Biochemist: The target is UPF0248 protein ENV36_06610 from a Candidatus Bathyarchaeota archaeon: MYLLKVKCFDFKMHPLKNILNKLFWGGKEKPEDYKIVYIHRGAPGNLKSLNASCITKIGKSWFSFKDNEEEKIIPFHRVTLIVNLKTGEYLWRKL

The starting antibody Fv, with heavy (HC) and light (LC) chains each numbered sequentially, is: VH: QVQLQQWGAGLLKPSETLSLTCAVYGGSFSGYYYSWIRQPPGKGLEWIGEIKDSGSTNYNPSLKSRVTMSVDTSKNQFSLKVSSVTAADTAVYFCARDLMGGPGPKVWGKGTTVTVSS VL: QSVLTQPPSASGTPGQRVSISCSGSSSNIRLDLVWWYQQLPGTAPKLLIFHANRRPSGVPDRFSGSKSGTSASLAISGLRSEDEADYYCAALGAGGKTIVFGTGTKVTVL

Structural biologist: All structures and binding effects here are computed rather than measured.

Biochemist: Does binding get worse or better with LC G96→P?

Structural biologist: Most likely neither. In CDR-L3, glycine's backbone hydrogen bond to target R93 gives way to proline packing against target T80, apparently an even trade. Glycine stays.

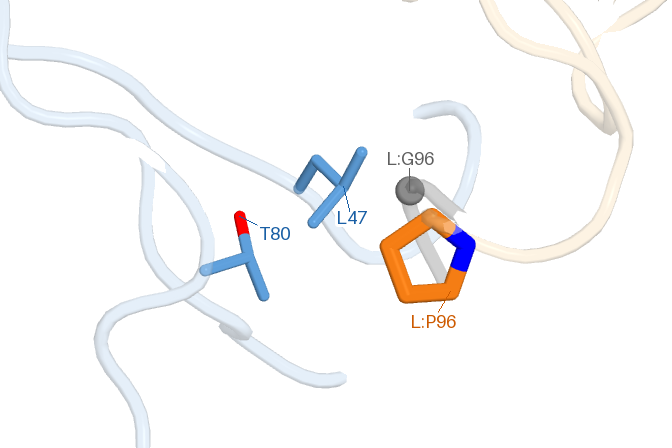
LC G96→P beside target L47 and T80, with the old residue gray, the new orange and the target's blue. Each close-up shows one of several predicted models, with close polar atoms joined by dashes; the text follows the consensus of the predictions, so the two can differ.

Biochemist: Does HC G101→L bind less or more avidly than the running best?

Structural biologist: Far less avidly, by prediction, so it is dropped. This CDR-H3 glycine only grazes target Y90 and R93, and the leucine variant cannot be placed reliably. There may be no room for a side chain, or the loop may need glycine's flexibility.

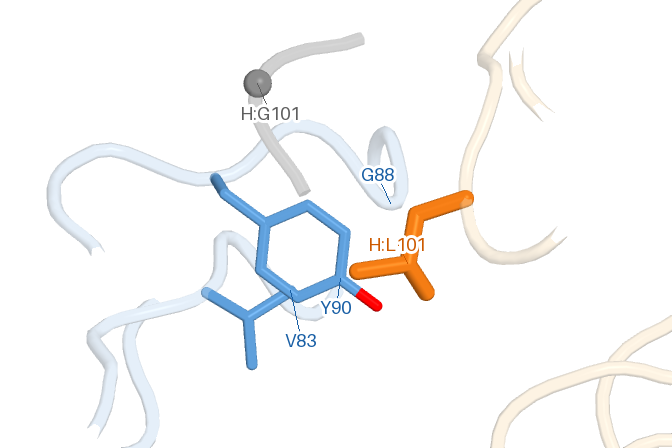
HC G101→L laid onto the earlier pose, with target V83, G88 and Y90.

Biochemist: Could LC G93→M cost the binder some grip?

Structural biologist: No, the predicted grip stays about the same, and glycine remains. Neither residue makes steady target contact from this CDR-L3 position. Other contacts reshuffle: LC S27, R30 and R54 pick up target G45, L47 and L85 respectively, while LC L31 leaves target L47 and K48.

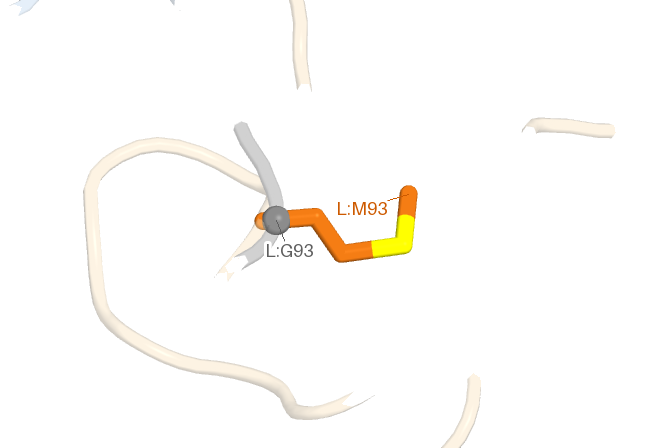
LC G93→M, with no target residue near enough to draw.

Biochemist: What is the net effect of LC R54→W?

Structural biologist: A predicted loss in binding, so arginine stays. From CDR-L2 it packs against target K86 and hydrogen-bonds to that residue's backbone. Tryptophan lies against target L85 and K86 without the bond, and LC H51 loses target G88. The added packing seems insufficient compensation.

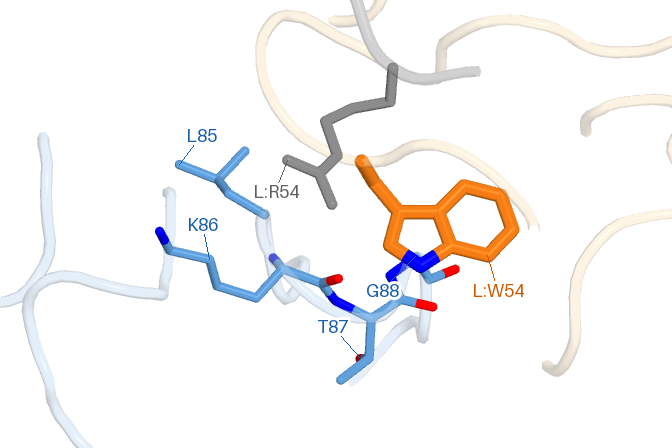
LC R54→W with target L85, K86, T87 and G88.

Biochemist: True or false: HC S56→R with LC L92→Y makes a weaker binder.

Structural biologist: True, far weaker in the prediction, and neither is kept. The CDR-H2 serine rests on target L95, and the CDR-L3 leucine brushes target L47 and L81. The variant has no dependable bound arrangement. Either larger side chain might crowd the interface, but their effects cannot be separated.

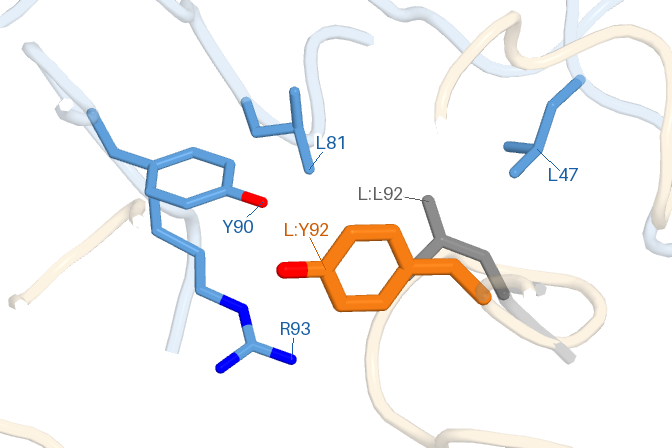
LC L92→Y laid onto the earlier pose, with target L47, L81, Y90 and R93.

Biochemist: Is binding worse or better with HC N58→D plus LC F50→H?

Structural biologist: Much worse, most likely, so both are discarded. The CDR-H2 asparagine skims target R93, while the framework phenylalanine covers target G88. Making that cover smaller and more polar could hurt, but the variant's placement is uncertain and either mutation could be responsible.

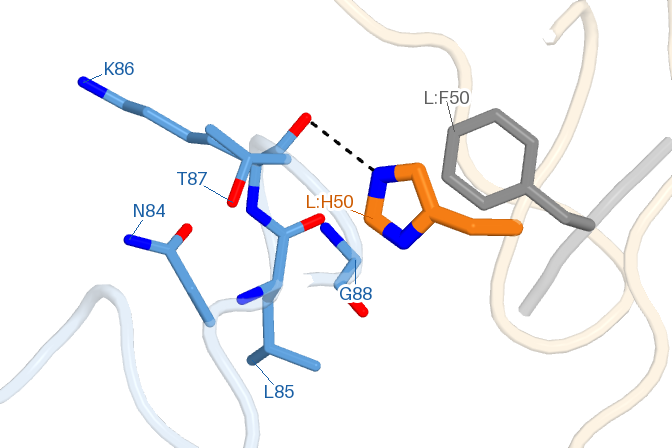
LC F50→H with target residues N84 through G88.

Biochemist: Does HC M100→P bind less or more avidly?

Structural biologist: More avidly, as modelled, and it becomes the running best. Both residues, in CDR-H3, pack against target E89 and form a backbone-to-backbone hydrogen bond with target Y90. The contacts don't explain the gain.

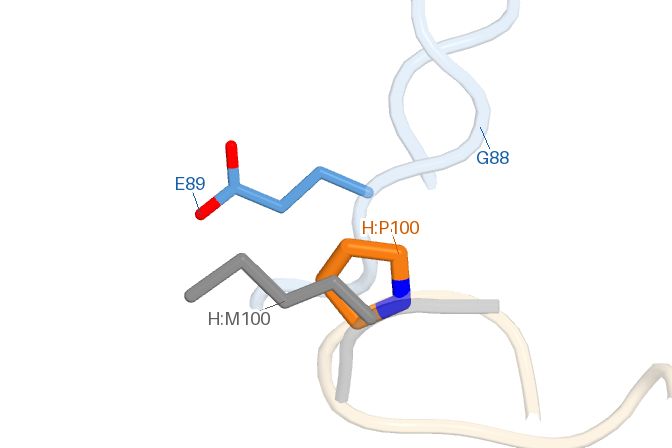
HC M100→P with target G88 and E89.

Biochemist: Could LC S26→N loosen the grip?

Structural biologist: No, the expected grip is much as before. The CDR-L1 serine hardly reaches target G45, whereas asparagine hydrogen-bonds to it, backbone to backbone. That brings no evident benefit, so serine stays.

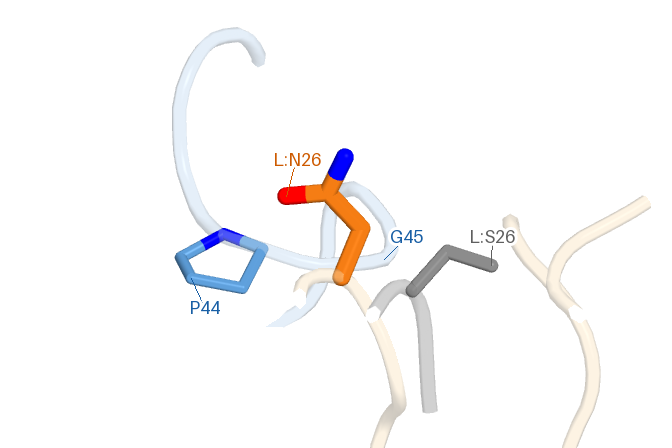
LC S26→N with target P44 and G45.

Biochemist: What is the net effect of altering the running best with HC L99→F?

Structural biologist: A computed gain in binding, and it is carried forward. The CDR-H3 leucine packs against target Y90; phenylalanine keeps that contact and reaches target G88 too. Its broad ring plausibly covers this loop better, since glycine leaves the backbone exposed. Meanwhile LC H51 trades a hydrogen bond to target Y90 for packing against target V83.

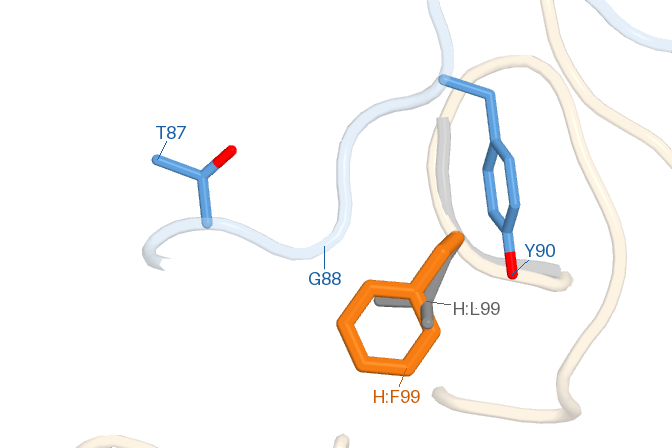
HC L99→F with target T87, G88 and Y90.

Biochemist: True or false: HC E50→Y weakens binding.

Structural biologist: True, it is predicted to weaken, so glutamate stays. Its salt bridge from CDR-H2 to target R93 becomes a glancing tyrosine contact, and the binder shifts. HC Y33 loses target R93, and LC N28 and R30 lose contacts with target L47 and P44, though LC L33 and H51 gain some around target Y90. Lost charge, added bulk or both could be responsible.

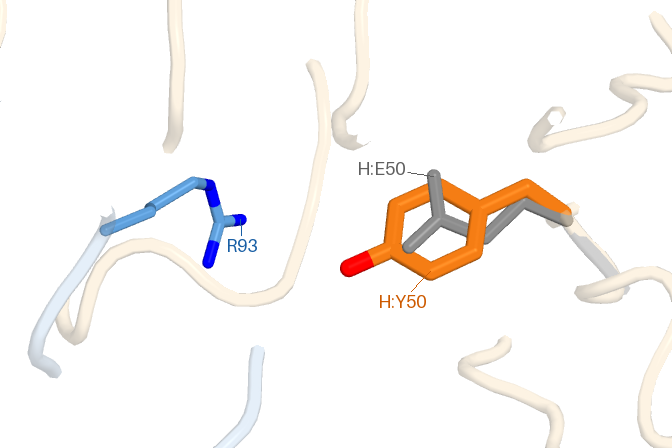
HC E50→Y with target R93, the old binder laid onto the new pose.

Biochemist: Does binding get worse or better with HC G102→N and LC G93→Y together?

Structural biologist: Far worse, most likely, and both glycines stay. The first, in CDR-H3, lightly touches target Y90 and R93; the second, in CDR-L3, grazes target L47. No trustworthy complex emerges for the variant. LC position 93 tolerates methionine, which casts suspicion on the HC mutation, but tyrosine could behave differently.

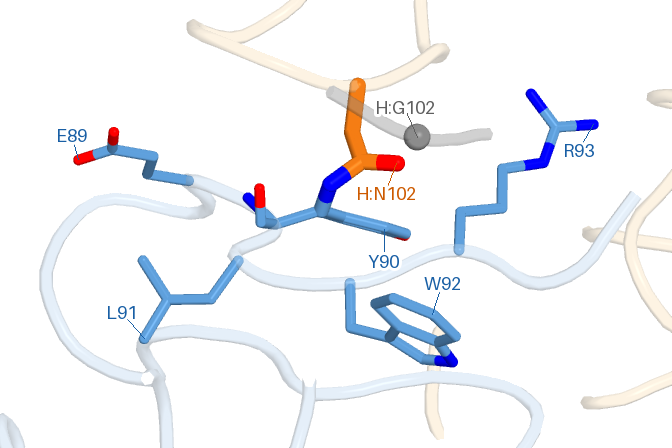
HC G102→N with target residues E89 through R93.

Biochemist: Does LC D32→W bind less or more avidly than the running best?

Structural biologist: Less avidly, by prediction, so it is set aside. The CDR-L1 aspartate both packs against and forms a salt bridge with K35 on a target strand. Tryptophan keeps only the packing, while LC L31 and L33 lose target S49 and L81. A small, negative partner seems to suit this lysine.

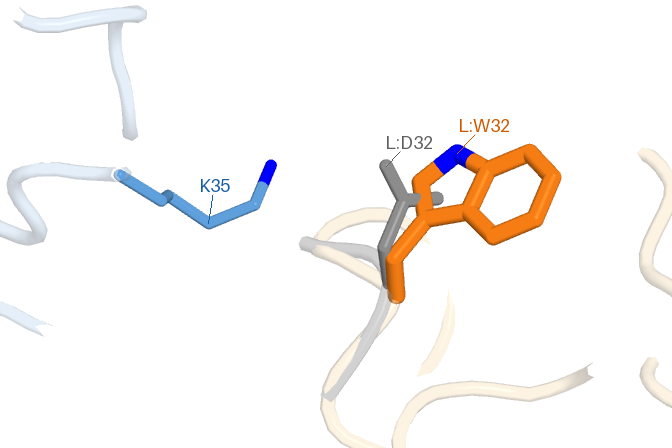
LC D32→W with target K35.

Biochemist: Could HC P103→L with LC R30→L cost some grip?

Structural biologist: No, the modelled grip holds about level, and neither is adopted. In CDR-H3, leucine keeps proline's backbone hydrogen bond to target Y90 and its packing against target R93, but no longer packs against Y90. In CDR-L1, arginine's hydrogen bonds to the backbone of target P44 and L47 give way to leucine nestling against target strand residues V37, L47 and S49. Neighbouring LC N28 and L31 lose contacts, so gains and losses may cancel.

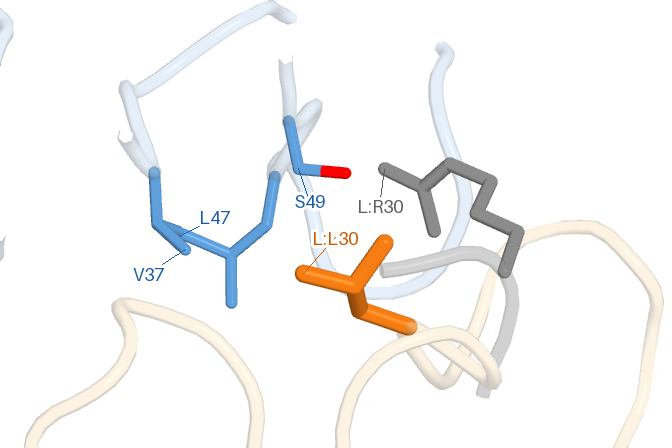
LC R30→L with target V37, L47 and S49, the old binder laid onto the new pose.

Biochemist: What is the net effect of LC F50→L with LC G96→L?

Structural biologist: A predicted gain in binding, and both join the running best. At framework position 50, contact with target K86, T87 and G88 narrows to T87, which HC F99 now reaches too. At position 96, glycine by now only brushes target L47 and R93, whereas leucine packs against L47 and makes a backbone hydrogen bond to R93. That hydrophobic pairing may help, despite some lost CDR-L1 contacts, but neither mutation can be credited alone.

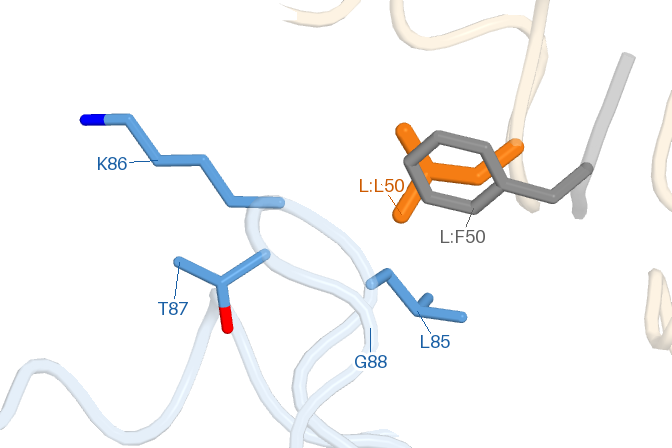
LC F50→L with target L85, K86, T87 and G88.

Biochemist: True or false: HC E50→D makes a weaker binder.

Structural biologist: False; predicted binding barely shifts, and glutamate is retained. The shorter aspartate loses the salt bridge to target R93, while HC Y33 gains a hydrogen bond to that arginine, perhaps compensating. The bridge thus looks dispensable, suggesting that tyrosine's trouble at position 50 is its bulk or lack of charge.

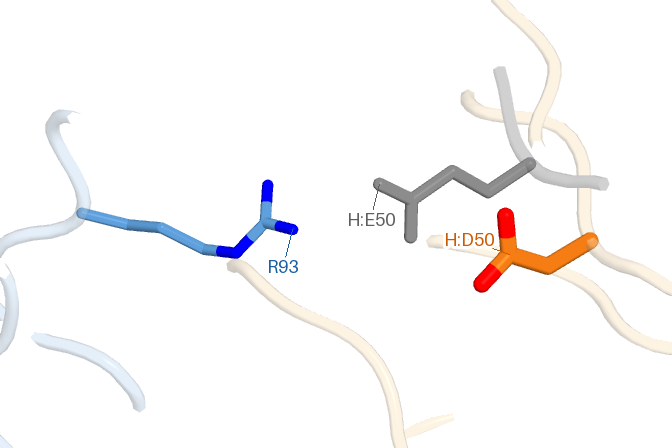
HC E50→D with target R93.

Biochemist: Is binding worse or better with HC P100→K?

Structural biologist: Most likely neither, so proline stays. Lysine keeps the packing against target E89 and the backbone bond with target Y90, without forming a salt bridge. LC K97 swaps packing for a hydrogen bond at target L95. Since flexible lysine does about as well, rigidity is a doubtful explanation for proline's advantage over methionine.

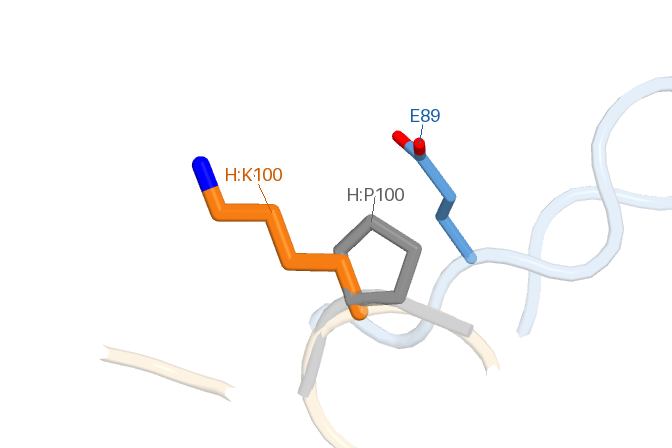
HC P100→K with target E89.

Biochemist: Which design ranks best overall?

Structural biologist: The one carrying HC L99→F, HC M100→P, LC F50→L and LC G96→L. It has a confidently modelled interface and is predicted to bind far better than the start: VH: QVQLQQWGAGLLKPSETLSLTCAVYGGSFSGYYYSWIRQPPGKGLEWIGEIKDSGSTNYNPSLKSRVTMSVDTSKNQFSLKVSSVTAADTAVYFCARDFPGGPGPKVWGKGTTVTVSS VL: QSVLTQPPSASGTPGQRVSISCSGSSSNIRLDLVWWYQQLPGTAPKLLILHANRRPSGVPDRFSGSKSGTSASLAISGLRSEDEADYYCAALGAGLKTIVFGTGTKVTVL

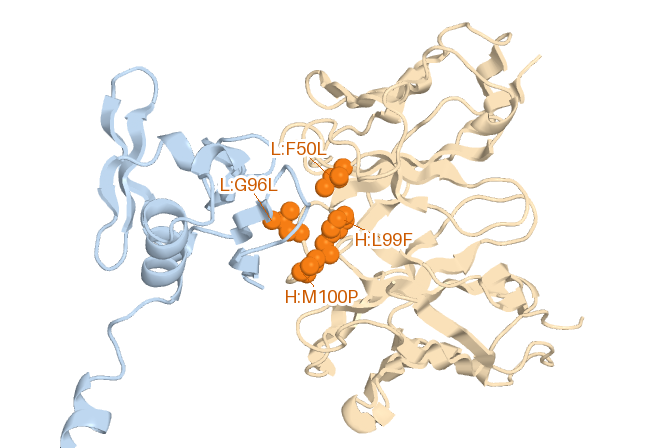
The final complex, with the target pale blue, the binder pale orange and side chains that differ from the start as orange spheres.

Biochemist: What does this target want from a binder?

Structural biologist: The predictions favor close coverage of the target loop from L85 to Y90. That means an aromatic ring at HC 99 and backbone hydrogen bonds to target Y90 from HC 100 and 103, with proline or lysine serving at 100. Leucines at LC 50 and 96, against target T87 and L47, are favored as a pair.

Around that packing, they favor polar partners: aspartate at LC 32 for target K35, arginine at LC 54 beside target K86, and an acidic residue at HC 50 near target R93, against which HC Y33 also packs.

They disfavor large aromatics at those three charged binder positions. They also favor keeping glycine at HC 101 and, less certainly, HC 102, and avoiding the pairs HC S56→R with LC L92→Y and HC N58→D with LC F50→H.